Scientist: The target is the thiamine biosynthesis protein ThiS from Chloroflexota: MDTVKIVLRDQEYEVKSGMTLRDALTKLGINRESVLATRQGELITDDEILRPGETIRLVAVISGG

The starting antibody Fv is: VH: QVQLVQSGAEVKKPGSSVKVSCKASGGSISESAISWVRQAPGQGLEWMGWIDPKRGKTNYAQKFQGRVIITADESSNTAYMELNSLKSEDTAVYYCAKAWATVIVYEDRIIVSRLLIWGQGTMVTVSS VL: DIVLTQTPLSLPVSLGDQASISCRSSQSLLGSDGNNNLHWYLQKPGQSPKLLIYKASNRYSGVPDRFSGSGSGTDFTLKISRVEAEDLGVYFCSQSTDDSSITFGAGTKLELK

The two are predicted to dock like this:
């Protein structure tokens, strides 16, 4: 598969592989400062290249109540 | 955890309209798609349609096309379902439910699937 | 439209019994991703439905492991290994294939003998 799934809450986004996570977040309209990203449970930075067939899970960052 | 709280029961005459509200708490209404399902007394479940509030897209079951309008208001964190030209057969409990959504970005398409969290239901009775 | 046929429509049990509920689809529910787009819900008396099983065999969060789903294509089964009082109610299967339409089976009422 040449696509990547990006999951935030109860939605998933299917995008093409080969772009950076930063570029994907921009395309999705998700503020990269508002989320943390994991790959297989480990934190990754937004300059990581998205790999075919993988799932990236985003967790919203709460900046206070 | 997101919770959905619906408006109260309504009694309507045939030919009128009803608008049921579904307010989210514990999260934004735009974090998922919202589906509407009804259940006539003693009967099964019947899907009516869904809305993706973030993208403003809707899909209606063929049976309800032209009679149902599903909307969302992000500022009040509330989804709505309006059913027009009511008949006695429309007597039912109406549920809103938060659904899983898959956005196919490169096709500008959304797939709405399983219903994760349901509102408490709103009884709408249509009688002359 | 895809038609879902549930059997039986009524399933009387004693507490502690195994229970098995069938859902058959008029068309294959196997999606292009290899997952079966069939889901199971339980509606307890006086309550809203709640998701039990999604994509044929995945238990939703908080669902006890005595519930299991199986099947592929057009034939699906929900099993309860030991029925408890809290399991009584109406079970619905549902489909949500790639066209984003949704249909439900007619329901199976799990009730005490």
């Amino acid at each position: 598969m040449d696509t990547v799934k990006i999951v935030l809450r109860d939605q998933e986004y299917e995008v093409k592989s080969g772009m950076t996570l930063r570029d994907a977040l921009t395309k999705l309209g998700i503020n990269r400062e508002s989320v943390l990203a994991t790959r297989q449970g480990e934190l990754i930075t937004d300059d990581e290249i998205l790999r075919p067939g993988e799932t990236i899970r985003l967790v919203a960052v709460i900046s206070g109540g | 955890q997101v919770q959905l709280v619906q408006s109260g029961a309504e009694v309507k005459k045939p030919g009128s309209s009803v608008k049921v509200s579904c307010k989210a708490s514990g999260g934004s209404i735009s974090e998922s798609a919202i589906s509407w399902v009804r259940q006539a007394p003693g009967q099964g479940l019947e899907w009516m349609g869904w809305i993706d509030p973030k993208r403003g897209k809707t899909n209606y079951a063929q049976k309800f096309q032209g009679r149902v309008i599903i909307t969302a208001d992000e500022s009040s964190n509330t989804a709505y379902m309006e059913l027009n030209s009511l008949k006695s057969e429309d007597t039912a409990v109406y549920y809103c439910a938060k659904a899983w959504a898959t956005v196919i970005v490169y096709e500008d398409r959304i797939i709405v699937s399983r219903l994760l969290i349901w509102g408490q239901g709103t009884m709408v009775t249509v009688s002359s | 439209d895809i038609v879902l046929t549930q059997t039986p429509l009524s399933l009387p049990v004693s507490l502690g019994d195994q229970a098995s509920i069938s859902c058959r689809s008029s068309q294959s529910l196997l999606g292009s991703d290899g997952n079966n787009n069939l889901h199971w819900y339980l509606q307890k008396p006086g309550q809203s439905p709640k998701l039990l099983i999604y994509k044929a065999s995945n238990r939703y969060s908080g669902v006890p492991d005595r519930f299991s789903g199986s099947g592929s294509g057009t034939d699906f089964t929900l099993k309860i290994s030991r029925v408890e009082a809290e399991d009584l109610g109406v079970y619905f299967c549902s489909q949500s294939t790639d066209d984003s339409s949704i249909t439900f089976g007619a329901g199976t009422k799990l009730e005490l003998k």

Where do they meet?

Colleague: The heavy chain's CDR-H3 pairs backbone to backbone with target Asp10, Glu12 and Glu14, along a loop and the strand after it. HC and LC mark the antibody's heavy and light chains, each numbered sequentially. These structures and binding effects may be plausible, but all are computed, not measured.

Scientist: What happens with HC S32N, W100H and I104L together?

Colleague: HC Ser32 grazes target Asp10 and Gln11, HC Trp100 covers target Val7, Asp10 and Glu12, and HC Ile104 meets target Glu14. This design scores far below the start. The histidine misses target Val7, and HC Ala101 loses its backbone bond to target Asp10, though no single substitution can be blamed.

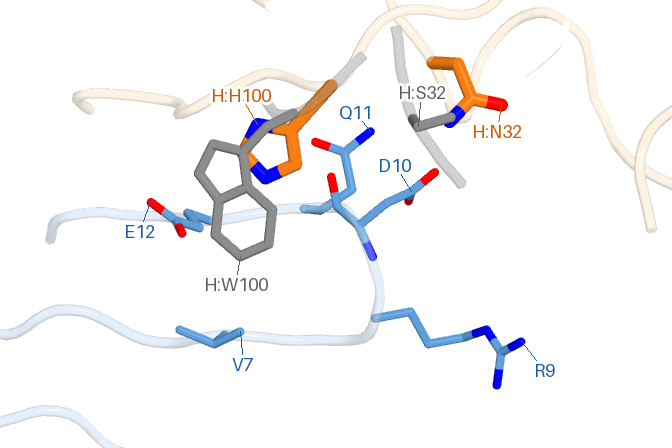
HC W100H and S32N near target Val7, Asp10 and Gln11, with old side chains gray, new ones orange and target residues blue. These views use one predicted model apiece and draw its polar contacts as dashes; the text counts only contacts that most of the models share.

Scientist: And HC A99L, W100F and L116M?

Colleague: Besides the tryptophan, these replace HC Ala99, which brushes target Asp10, and HC Leu116, which rests against it. The result is far inferior to the start by the score. No reliable binding arrangement emerges, so the cause is unclear.

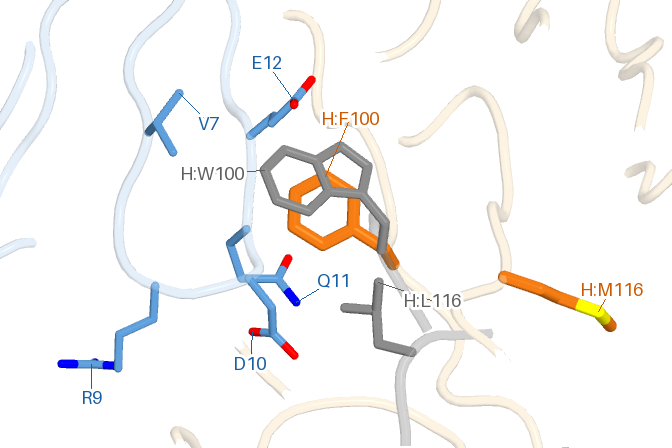
HC W100F and L116M with target Val7, Asp10 and Glu12.

Scientist: How about HC R55L, A101V and V105T?

Colleague: HC Arg55 hydrogen-bonds to target Gln11, HC Ala101 pairs with target Asp10 and Glu12, and HC Val105 contacts target Tyr13, Glu14, Val15 and Lys27. It scores about level with the start, which stays the current lead. The leucine loses contact, but the new valine reaches target Gln11 and the threonine adds a bond to target Glu14's backbone. Gains may offset losses.

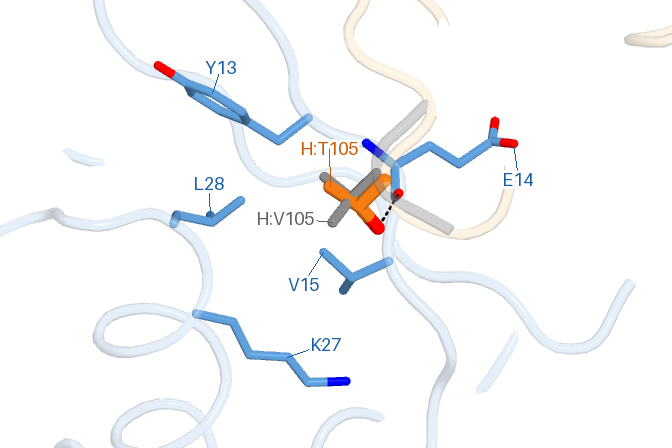
HC V105T with target Tyr13, Glu14, Val15 and Lys27.

Scientist: What of HC S32Y and Y106R with LC D33G?

Colleague: HC Tyr106 lies across target Thr3, Glu14, Val15 and Lys16, hydrogen-bonding to Glu14. HC Ser32 makes only light contacts, as does LC Asp33 with target Lys5. The design scores far below the current lead. The arginine only skims the target, the new tyrosine grazes target Gln11, and the glycine loses touch. Losing the ring at HC 106 plausibly contributes.

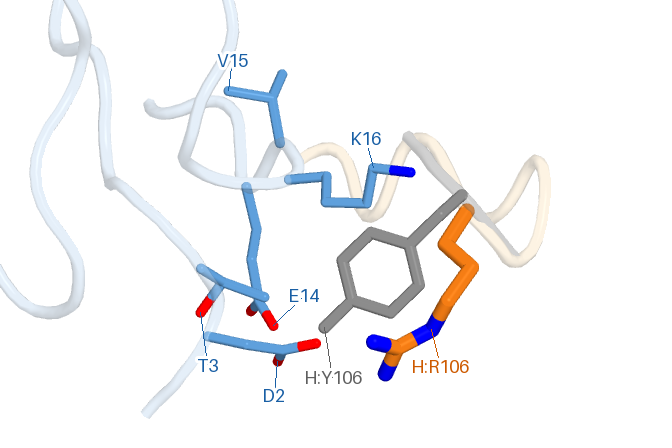
HC Y106R with target Thr3, Glu14, Val15 and Lys16.

Scientist: What does HC I104L do alone?

Colleague: The isoleucine sits against target Glu14, and replacing it is far inferior by the score. Leucine keeps that contact, so the contacts don't explain it. Perhaps isoleucine's branching next to the backbone favors an extended strand.

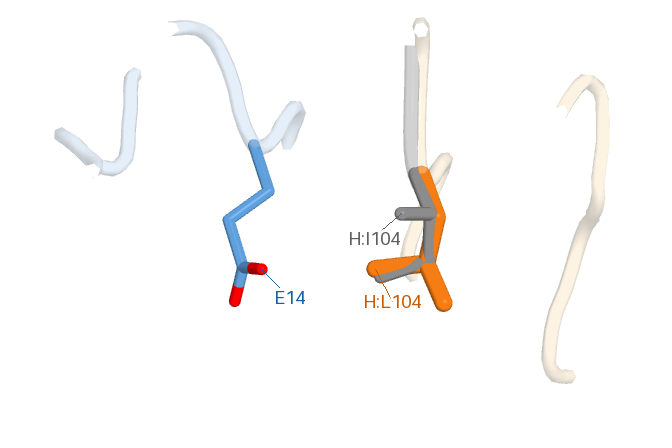
HC I104L beside target Glu14.

Scientist: Suppose we combine HC W100D, A101Y and V105H?

Colleague: All three original residues line the paired stretch, spanning target Val7 to Val15. That combination scores far below the current lead and has no dependable modelled placement. Aspartate might repel target Asp10 and Glu12, but its effect isn't isolated.

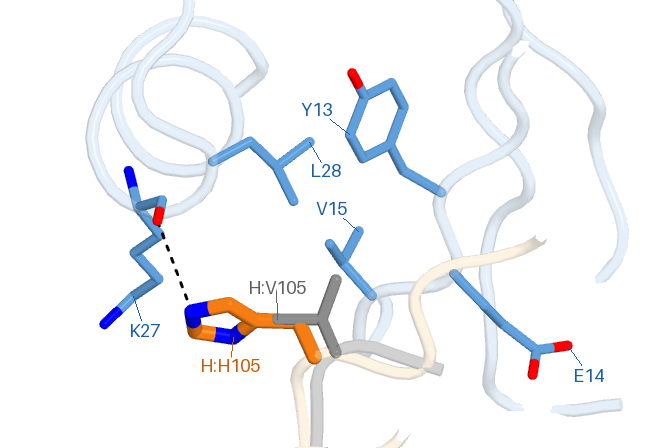
HC V105H with target Tyr13, Glu14, Val15 and Lys27.

Scientist: And HC S30D, in CDR-H1?

Colleague: The serine only brushes target Gln11. The design roughly ties with the current lead and isn't kept. Aspartate makes the same faint contact, suggesting a peripheral position.

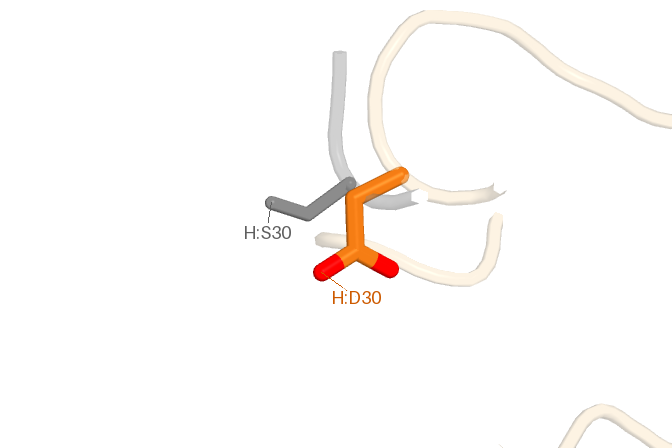
HC S30D, with no target residue close enough to draw.

Scientist: What about HC W100L by itself?

Colleague: That removes the ring covering target Val7, Asp10 and Glu12, and it scores below the current lead. Leucine retains the two acidic neighbors but misses Val7, and HC Ala101 loses its bond to target Asp10, as with histidine. Tryptophan's breadth probably bridges the site and steadies the pairing.

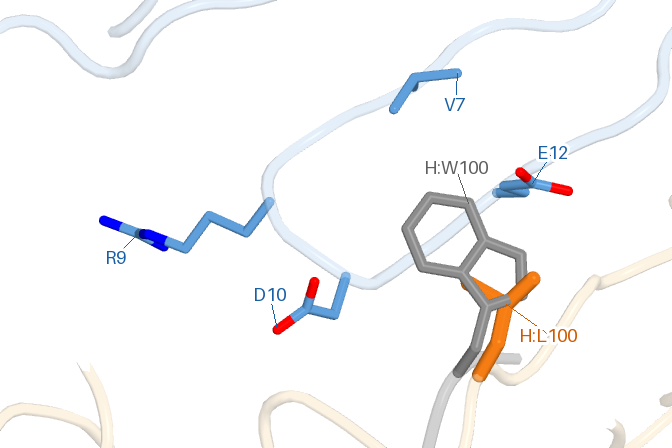
HC W100L with target Val7, Asp10 and Glu12.

Scientist: How does HC Y106T fare?

Colleague: The tyrosine spans target Thr3, Glu14, Val15 and Lys16. By the score, threonine is inferior. It touches only Lys16, so this patch seems to suit a broad ring, which neither threonine nor arginine supplies.

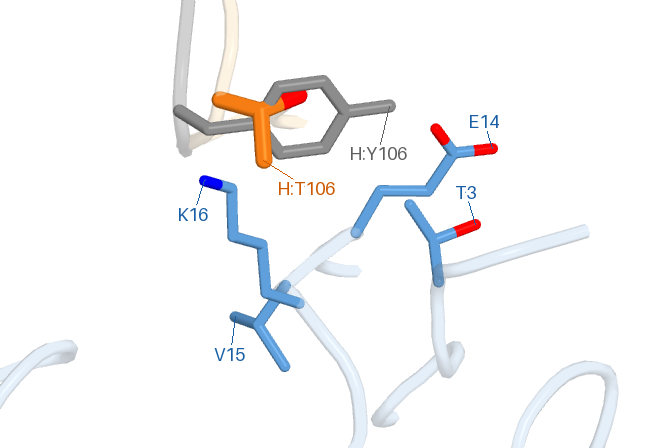
HC Y106T with target Thr3, Glu14, Val15 and Lys16.

Scientist: What about HC S32H, A99V and V103I?

Colleague: The serine and alanine graze target Asp10, while HC Val103 pairs with target Glu12 and Glu14 and leans on Tyr13. This design scores above the start and becomes the current lead. The histidine sits against target Asp10 and hydrogen-bonds to it, the isoleucine adds target Gln11, and HC Val99 stays marginal. Either new contact could help.

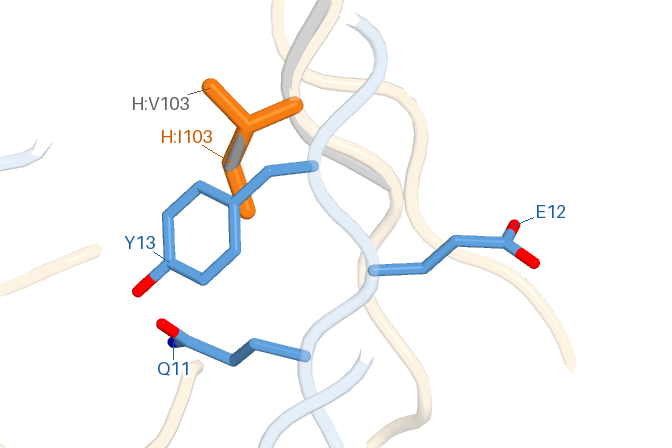
HC V103I with target Gln11, Glu12 and Tyr13.

Scientist: From there, what does HC R55Y do?

Colleague: Here the arginine hydrogen-bonds to target Gln11 and Tyr13 and lies against the latter. The substitution scores far below the current lead. Tyrosine merely brushes target Tyr13, and HC His32 loses its snug fit against target Asp10. Since leucine was tolerated in a different combination, the trouble may be the rigid ring as well as the lost bonds.

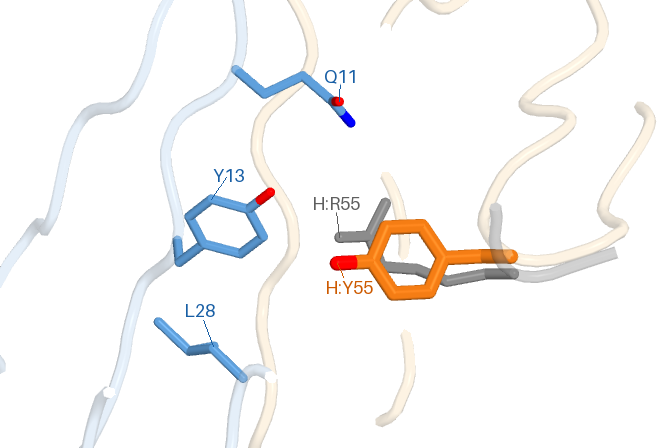
HC R55Y with target Gln11, Tyr13 and Leu28.

Scientist: And HC I104E?

Colleague: The isoleucine still rests on target Glu14. Glutamate proves far inferior by the score. It brings like charges together, and HC Val105 and Tyr106 lose contacts with target Glu14. Repulsion is likely, but neutral leucine also suffers, so shape probably matters too.

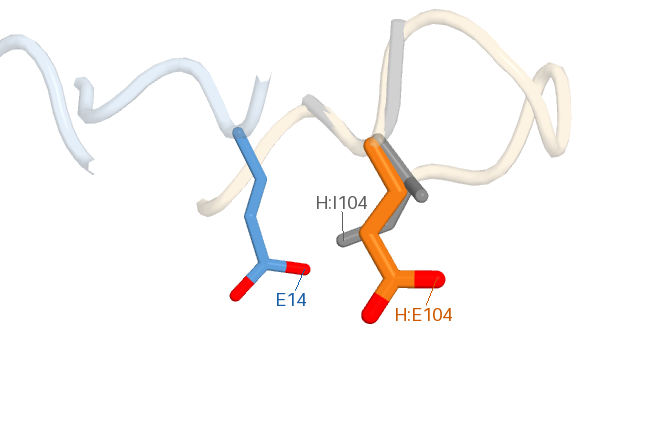
HC I104E beside target Glu14.

Scientist: What if HC V99A restores the alanine?

Colleague: The valine has only a glancing contact with target Asp10. The reversion scores above the current lead and replaces it, keeping HC His32 and Ile103. Alanine touches just as lightly, while HC Glu31 loses its salt bridge to target Arg9 and HC Leu116 leaves target Asp10. The contacts don't explain the gain.

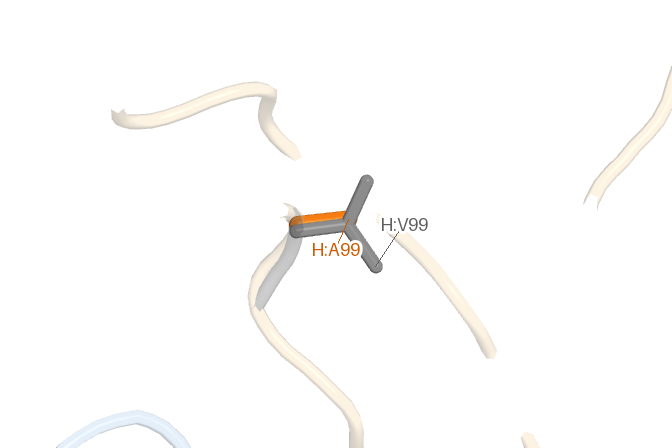
HC V99A, with no target residue near enough to show.

Scientist: How about HC H32N?

Colleague: The histidine both hydrogen-bonds to target Asp10 and nestles against it. Asparagine scores below the current lead. It bonds to that residue's backbone without the close fit. Despite a couple of new contacts elsewhere, HC Trp100 loses target Val7, and HC Glu31 and Ala101 lose backbone bonds. The histidine ring may help seat its neighbors.

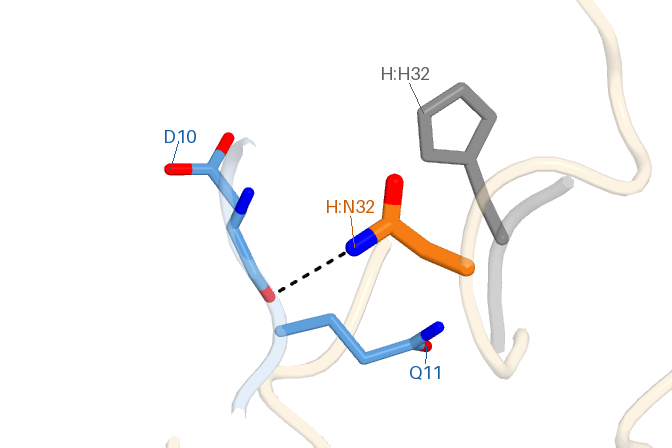
HC H32N with target Asp10 and Gln11.

Scientist: And HC K98H?

Colleague: The lysine lies against target Asp10 and forms a salt bridge with it. This design is inferior to the current lead by the score. Histidine, shorter and mostly uncharged, hardly reaches Asp10, and renewed contact from HC Leu116 apparently cannot compensate.

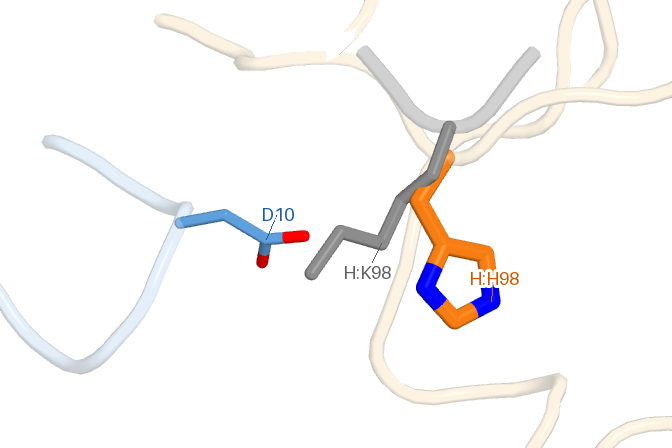
HC K98H beside target Asp10.

Scientist: Which design is best overall?

Colleague: The one carrying HC S32H and V103I, which scores above the start and has a confidently modelled interface: VH: QVQLVQSGAEVKKPGSSVKVSCKASGGSISEHAISWVRQAPGQGLEWMGWIDPKRGKTNYAQKFQGRVIITADESSNTAYMELNSLKSEDTAVYYCAKAWATIIVYEDRIIVSRLLIWGQGTMVTVSS VL: DIVLTQTPLSLPVSLGDQASISCRSSQSLLGSDGNNNLHWYLQKPGQSPKLLIYKASNRYSGVPDRFSGSGSGTDFTLKISRVEAEDLGVYFCSQSTDDSSITFGAGTKLELK

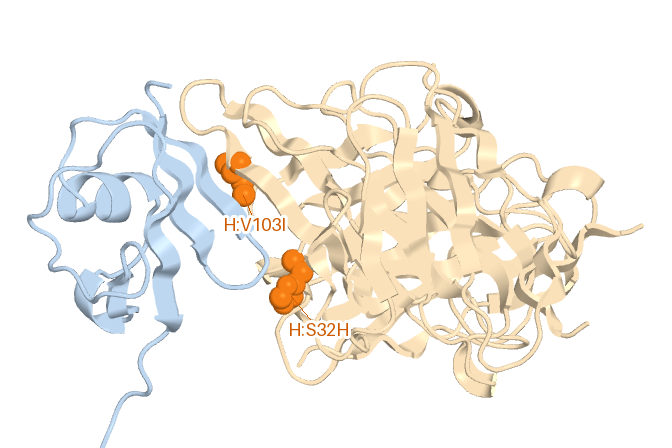
The final complex, with the target pale blue, the binder pale orange and side chains that differ from the start as orange spheres.

Scientist: So what does this target want from a binder?

Colleague: The predictions favor a CDR-H3 strand whose HC 101, 103 and 105 pair with the backbone of target Asp10, Glu12 and Glu14. Around Asp10, they favor a positive lysine at HC 98, a hydrogen-bonding histidine at HC 32 and a small alanine at HC 99. Broad rings suit both ends of the strand: HC Trp100 reaching target Val7, and HC Tyr106 covering target Thr3 and Glu14 to Lys16. Between them, isoleucine is preferred at HC 104 and fits at HC 103, though its benefit there isn't isolated. HC Arg55 supplies a hydrogen bond to target Gln11. The predictions argue against shrinking either ring, putting tyrosine at HC 55, or placing leucine or a negative charge at HC 104.